# Substitutions in a minibinder against a bS18 acetyltransferase

The binder covered a mixed surface: a hydrophobic stretch of strand, a helix bearing aromatic and acidic side chains, and neighboring loops rich in aromatic and charged residues. This surface belongs to the [ribosomal protein bS18]-alanine N-acetyltransferase of an Acidobacteriota bacterium.

Target sequence: MKTKADLEISDATADDLDAIHTLEVSCFPAPWRRDFFESELQGDSRLHLVARRDGSVVAYVFAMWFFDEMHVNKIAVAESERRKGIADALMDRCLEFARTNGISTVSLEVRQSNSGAQAFYEHLDFEPTYIRPRYYPDGEAAVVMVRHLPW

Starting binder, 64 residues: MTKEERLAELYKKMAELFVIFKDFNQKYAAGIFEEEDLDEAIDYMKEKSKEFDKLVKEYKKLAQ

Computed backbone of the complex, before any changes:
């Protein structure tokens, strides 16, 4: 029987904070501080997931929700693990959570120039709704993308 | 203030905080905050997060 290293997705815990922060620093020019991640882990109405490969955190998603609305605040995948369906798996878990918890809309922002990410979210039935002009420090706009879930 | 009026007030406060969280998280990710202001902004948001959690608990208790 062939043994495979599988992707394991679970709730983020305090034990994951160092690994999450390391990925955050590697992925973003303005990383969240470790103590902000720690504060978010203690919050109610949150969904925080990590993806592990061979016991190592390779991706995470931090989302928050309120009544029928969810917002994905952060999603990151280690550079060496990109294009392996990990972001898809994390987003599927967010959408499954949304369906089971009565959430009817999920929203996020992407850079207007990031056509790859926009295509990825469109594959997940997110639709662009409006533009936030000059949102990023370099003057680039953000596209707000929303997925509506049927009830 | 009636029960219904209090529930509406709590919902409005929580909704306002949710908008603040979305705006902060996106601005933070975008690197818009000046470095000298970031510590205060983070502390403010941690305080607001605790306020949000308290409001959620109060809403759930009153709505029963």

The binder met the target with two helices. Each step altered the reference, meaning the best design up to that point. All structures and outcomes were computed, and none was checked by experiment.

## 1. D23E

The D23E variant's predicted binding paralleled that of the reference. Binder D23 had formed a salt bridge with target R132, whereas the longer glutamate found no lasting partner. The bridge therefore seemed to contribute little, and the starting design remained the reference.

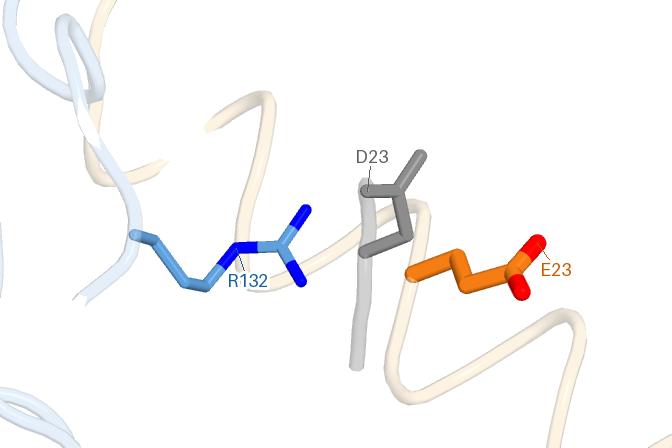
D23E beside target R132, with the old side chain gray, the new one orange and target residues blue. Here and below, any dashes link polar atoms that lie close in one sampled model; the text follows the consensus of the predictions, so the two can differ.

## 2. F18D/K57P

F18D/K57P was predicted to destabilize binding and was dropped. Binder F18 had rested on target M64, W65, F66 and E69, while K57 only grazed target D44. The variant could not be placed reliably. A carboxylate on a hydrophobic patch or a proline in helix 2 could each have been responsible.

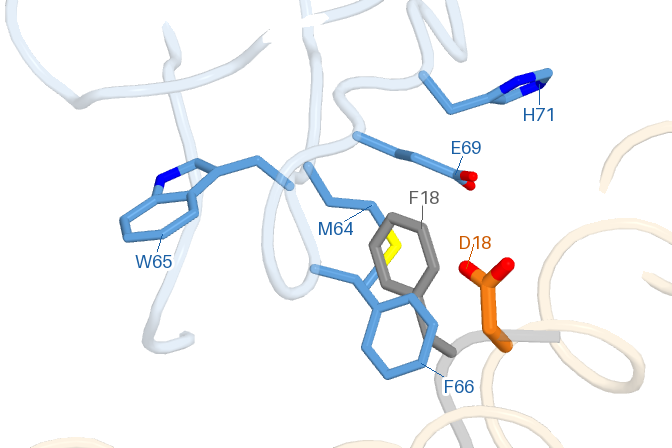
F18D with target M64, W65, F66, E69 and H71.

## 3. A30L/F52V

Put simply, A30L/F52V was expected to make the binder stick less tightly. Binder A30 had lain against target Y136, and binder F52 against target F66, but the variant's pose was uncertain. Leucine may have crowded the loop, or valine may have fallen short of the ring. Neither was kept.

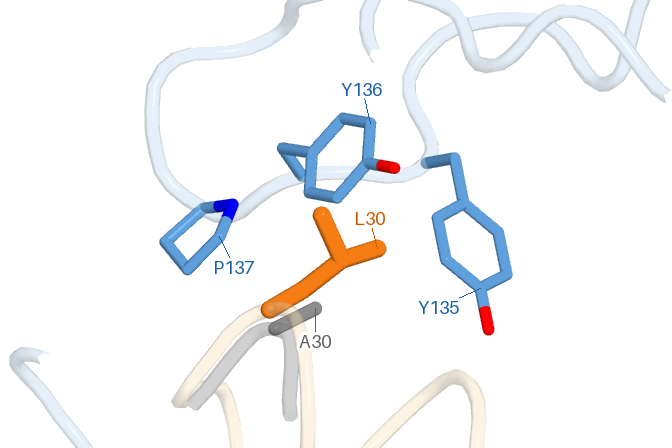
A30L laid onto the earlier design's pose, near target Y135, Y136 and P137.

## 4. K46P

The computed verdict on K46P was an impaired binder, and it was set aside. Lysine had paired with target D35 and leaned on target S39; proline merely brushed S39. Lacking a backbone NH, proline probably also disturbed helix 2.

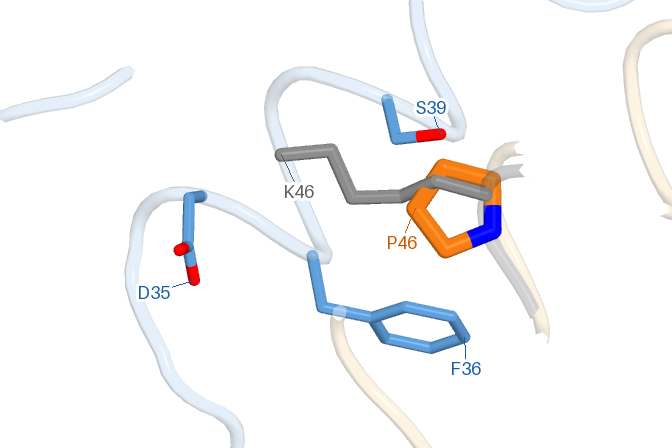
K46P with target D35, F36 and S39.

## 5. F21P/N25D

F21P/N25D, when placed in the reference, left predicted binding about where it was. The pose shifted: binder position 21 moved from target M64 to W32 and N73, and position 25 moved from those two to target Y135. Salt bridges to target E69 and R132 disappeared, while binder Y28 reached target P137. New contacts may have offset the losses, and the pair was not adopted.

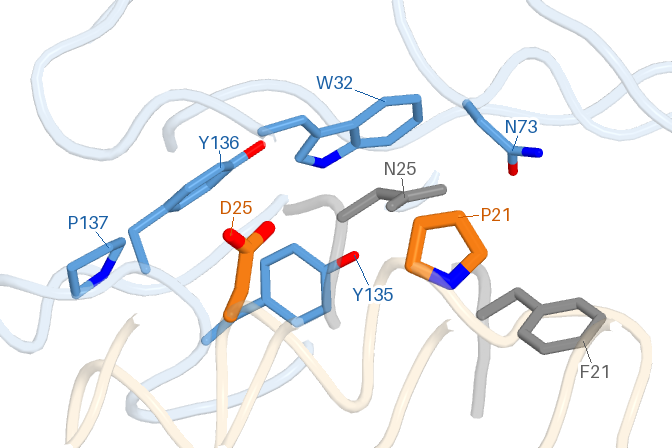
F21P/N25D with the old binder laid onto the new pose, near target W32, N73 and Y135.

## 6. A29H/K46I

For the binder carrying A29H/K46I, modelled association was favored over the reference, and both substitutions were carried forward. In helix 1, histidine packed against and hydrogen-bonded to target K74, which alanine had scarcely reached. In helix 2, isoleucine traded the salt bridge with target D35 for packing across D35, F36 and S39. Binder D43 also gained a salt bridge to target R33. Either the added polar reach or the nonpolar cover on F36 could have supplied the gain.

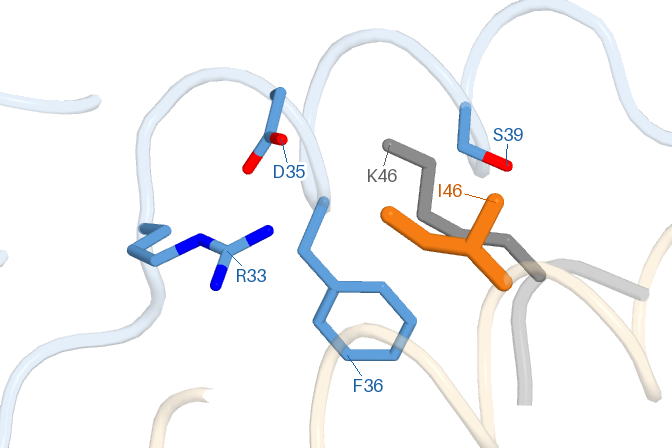
K46I with target R33, D35, F36 and S39.

## 7. S49N

The S49N variant outperformed the reference in predicted binding and replaced it. Serine in helix 2 had hydrogen-bonded to target E40 and R46; asparagine kept both and added S39. Its longer amide, both donor and acceptor, apparently suited this polar cluster. Elsewhere, binder Y28 gained a hydrogen bond to the backbone of target A30, although binder H29 lost its bond to target K74.

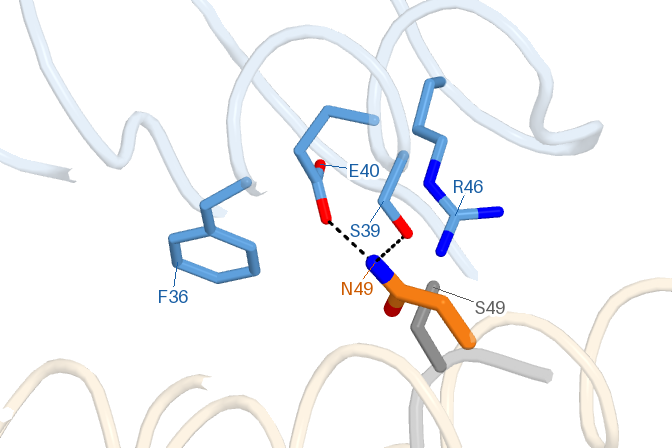
S49N with target F36, S39, E40 and R46.

## 8. F18S/K22F

F18S/K22F was computed to be strongly destabilizing for binding and was discarded. Of the target residues beneath binder F18, serine retained only F66. Phenylalanine at binder position 22 lay on target H71 but gave up lysine's salt bridge to E69. Lost hydrophobic cover and lost charge pairing may both have mattered.

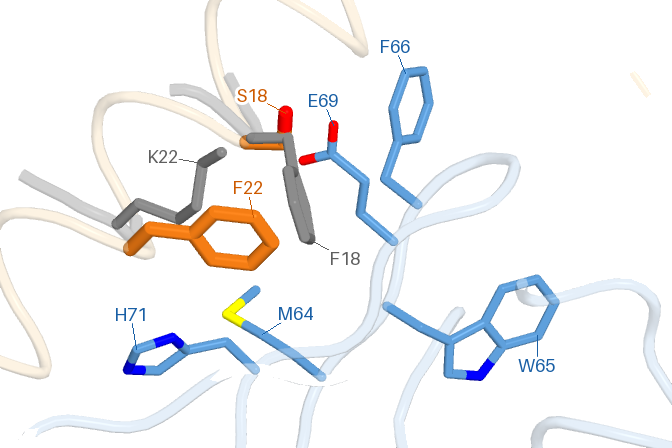
F18S/K22F with target M64, W65, F66, E69 and H71.

## 9. F18Y/I46K

F18Y/I46K made the binder stick less tightly in the prediction, so the reference stood. Tyrosine kept target M64, W65 and F66 but lost E69. The restored lysine touched target S39 without isoleucine's packing on D35 and F36, and its earlier salt bridge did not return. The effect of the added hydroxyl could not be separated from that of the reversion.

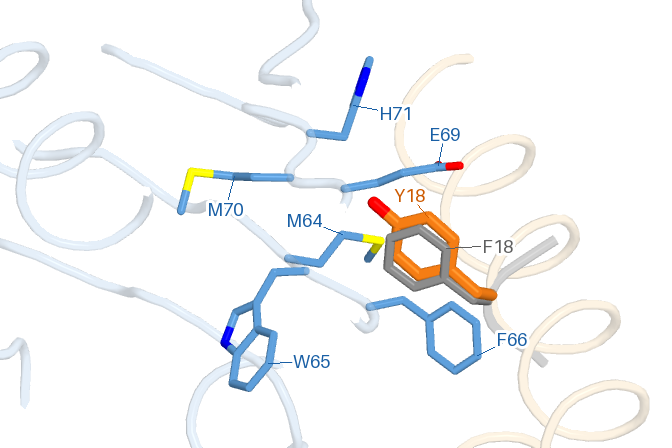
F18Y with target M64, W65, F66 and E69.

## 10. F18T/H29Q

The F18T/H29Q variant was predicted to be an impaired binder and was not retained. Threonine, much smaller than phenylalanine, reached only target F66. Glutamine stayed against target Y135 and Y136 but lacked histidine's contact with E109 and its hydrogen bond to the N73 backbone. Either loss could explain the decline.

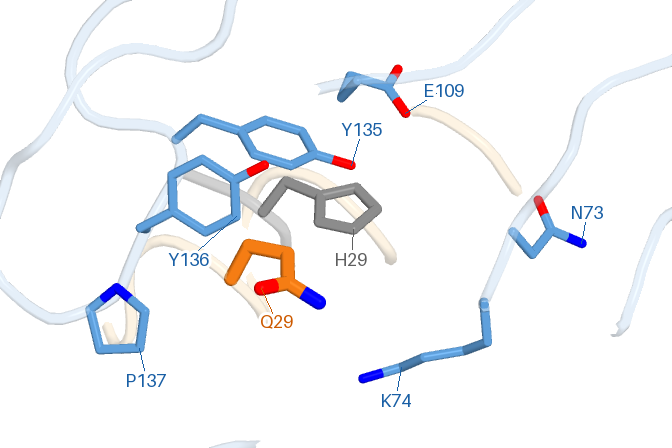
H29Q with target N73, K74, E109, Y135 and Y136.

## 11. K22R

K22R, when placed in the reference, shifted modelled binding unfavorably, and lysine stayed. Lysine had paired with target E69. Arginine instead lay on target H71 and paired with E109, which brought it near the positive R132. The charge was conserved, but the longer side chain apparently delivered it to a less suitable spot.

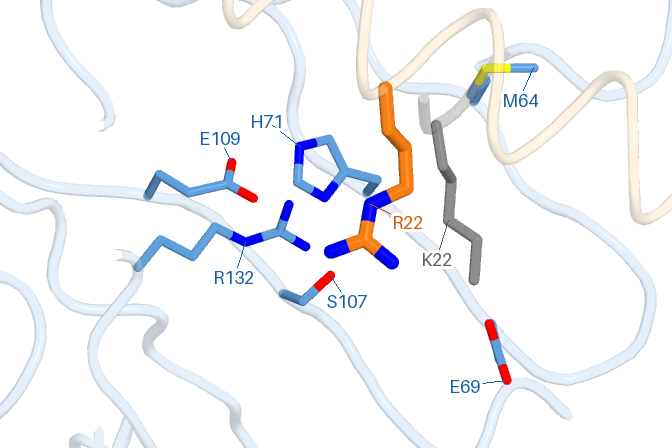
K22R with target E69, H71, E109 and R132.

## 12. F18G/L38R

With F18G/L38R, predicted association was disfavored relative to the reference, which was kept. Glycine made none of phenylalanine's contacts with the strand, and binder K22 lost its bridge to target E69. Arginine at binder position 38, like leucine, only skimmed the loop around target A30. The missing ring was a plausible cause, though this step did not isolate it.

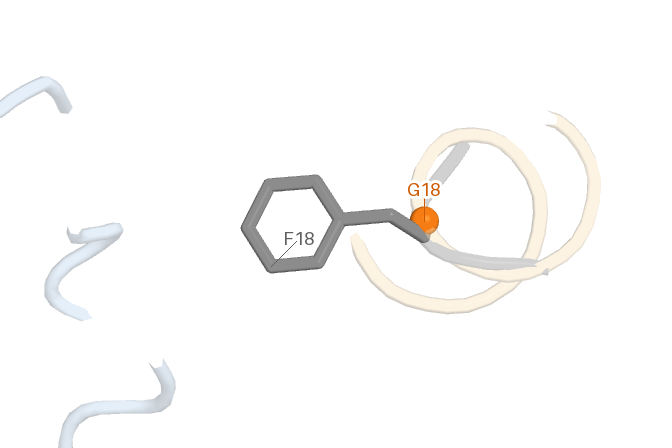
F18G with the old binder laid onto the new pose and no target residue close enough to draw.

## 13. F21L

The F21L variant underperformed the reference in computed binding and was dropped. Both side chains packed against target M64, so that contact alone did not explain the result. Binder N25 lost target H71 and binder Y28 changed backbone partners, suggesting that leucine seated helix 1 differently.

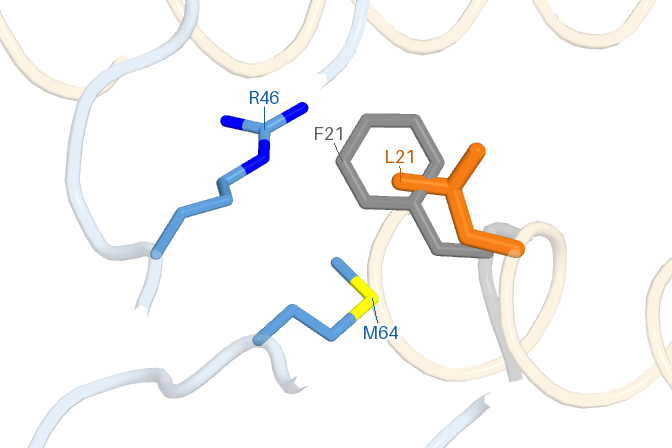
F21L with target R46 and M64.

## 14. D53N

D53N was predicted to be strongly stabilizing for binding, and the variant became the reference. Aspartate in helix 2 had touched target G43, hydrogen-bonded to the D44 backbone and formed a salt bridge with R46. Asparagine only grazed target Q42, G43 and D44, so the local contacts did not account for the gain. Removing a negative charge near target D44 may have eased repulsion or the cost of shedding water. Farther away, binder A30 gained a backbone-to-backbone hydrogen bond with target E140.

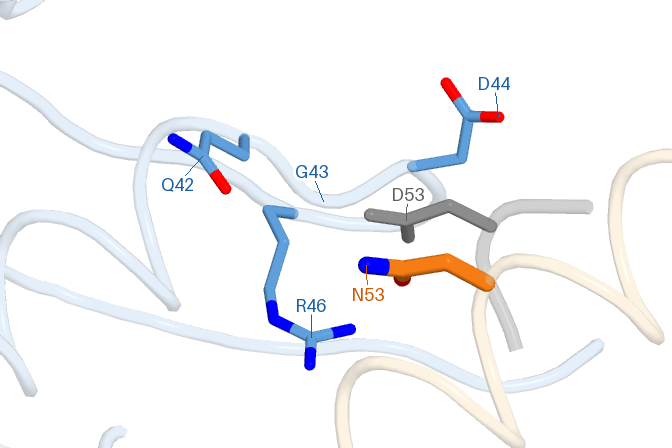
D53N with target Q42, G43, D44 and R46.

## 15. Q26T

Put simply, Q26T was expected to leave the binder sticking much as before, and it was not adopted. Glutamine in helix 1 had packed against target E109 and R132, hydrogen-bonding to R132. Threonine bonded to E109 instead and still touched R132, apparently an even exchange.

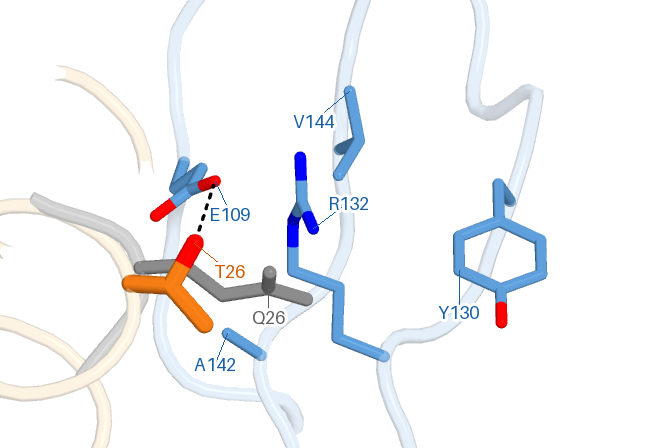
Q26T with target E109, Y130, R132, A142 and V144.

## 16. I46L/N49D

The computed verdict on I46L/N49D was a severely impaired binder, and the pair was discarded. Binder I46 had covered target D35, F36 and S39, while binder N49 bonded to target S39, E40 and R46. No dependable pose emerged for the variant. Aspartate may have been repelled by E40, and leucine's different branching may have fitted less well.

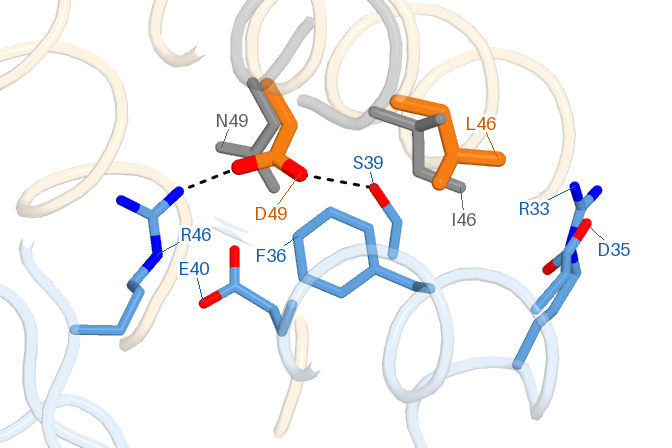
I46L/N49D with target D35, F36, S39, E40 and R46.

## 17. F21K

F21K, when placed in the reference, shifted predicted binding sharply for the worse and was not kept. Lysine still touched target M64 and gained a salt bridge with E40, but it sat close to the positive R46. Binder Y28 also lost hydrogen bonds to target A30 and K74. A charge here probably cost more than the bridge returned; the proline tolerated in step 5 had been uncharged and came with N25D and a shifted pose.

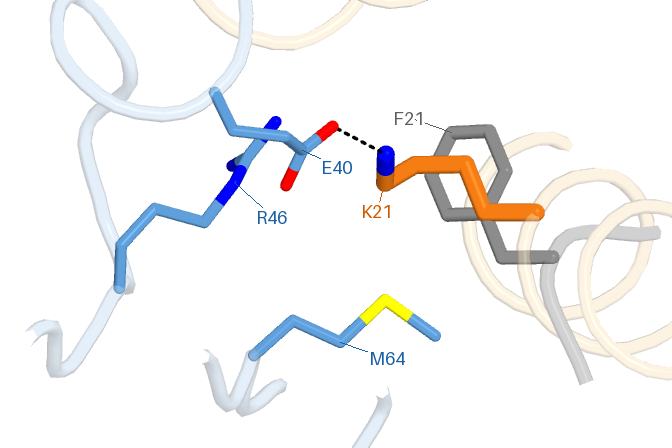
F21K with target E40, R46 and M64.

## 18. K54A

For the binder carrying K54A, modelled association was on par with the reference, which stayed. Neither side chain made lasting contact with the target, consistent with a position outside the interface. A new salt bridge from binder K60 to target D44 brought no evident benefit.

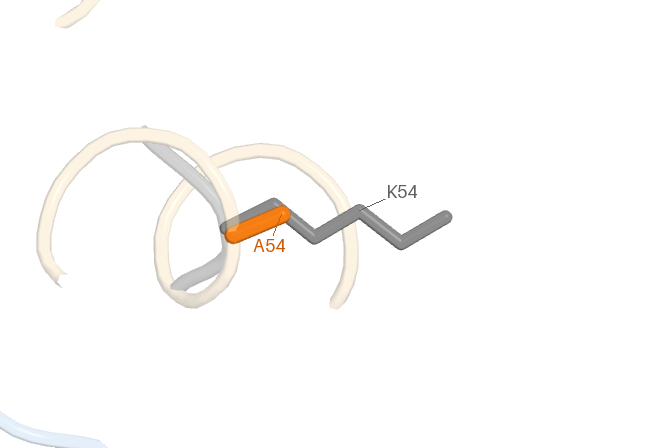
K54A, with no target residue close enough to draw.

## 19. I42V

The I42V variant's predicted binding fell short of the reference, so isoleucine was retained. Both residues packed against target R33 and F36, but valine, one carbon smaller, probably filled the space less well. Binder N25 also lost its contacts with target H71 and N73.

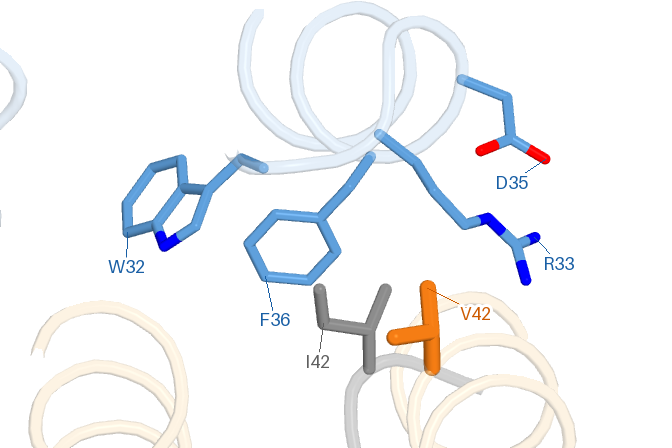
I42V with target W32, R33, D35 and F36.

## The final design

The best design overall came from step 14 and carried A29H/K46I/S49N/D53N. Its predicted binding was far better than that of the start, and its interface was modelled with confidence.

Final sequence: MTKEERLAELYKKMAELFVIFKDFNQKYHAGIFEEEDLDEAIDYMIEKNKEFNKLVKEYKKLAQ

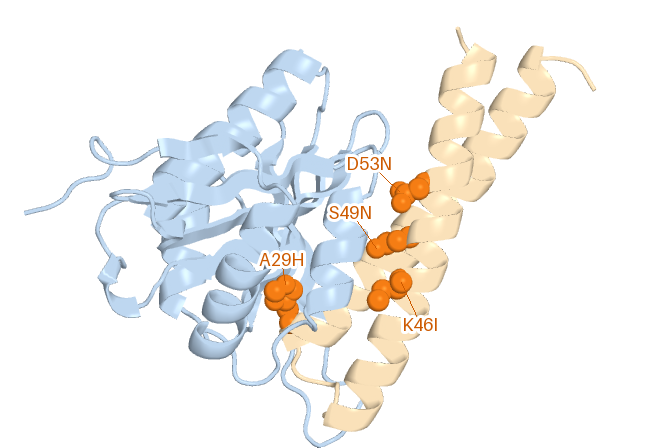
The final complex, with the target pale blue, the binder pale orange and side chains that differ from the start as orange spheres.

## What this target wants from a binder

On binder helix 1, the predictions favored phenylalanine at 18 over target M64, W65 and F66, although every replacement there came with a second substitution. They also favored phenylalanine at 21 against target M64, and lysine at 22 paired with target E69. Binder positions 23 and 26 tolerated the polar alternatives tried.

On helix 2, the predictions favored isoleucine at 42 and 46 around target F36, with the gain from I46 inseparable from that of histidine at binder position 29. Neutral amides suited the polar surface: N49 among target S39, E40 and R46, and N53 near target D44.

The predictions argued against shrinking these hydrophobic side chains, putting proline in helix 2, or bringing positive charge toward target R46 from position 21 or arginine toward target R132 from position 22. They also disfavored aspartate at binder position 53, and probably at 49, even with an arginine on the target within reach.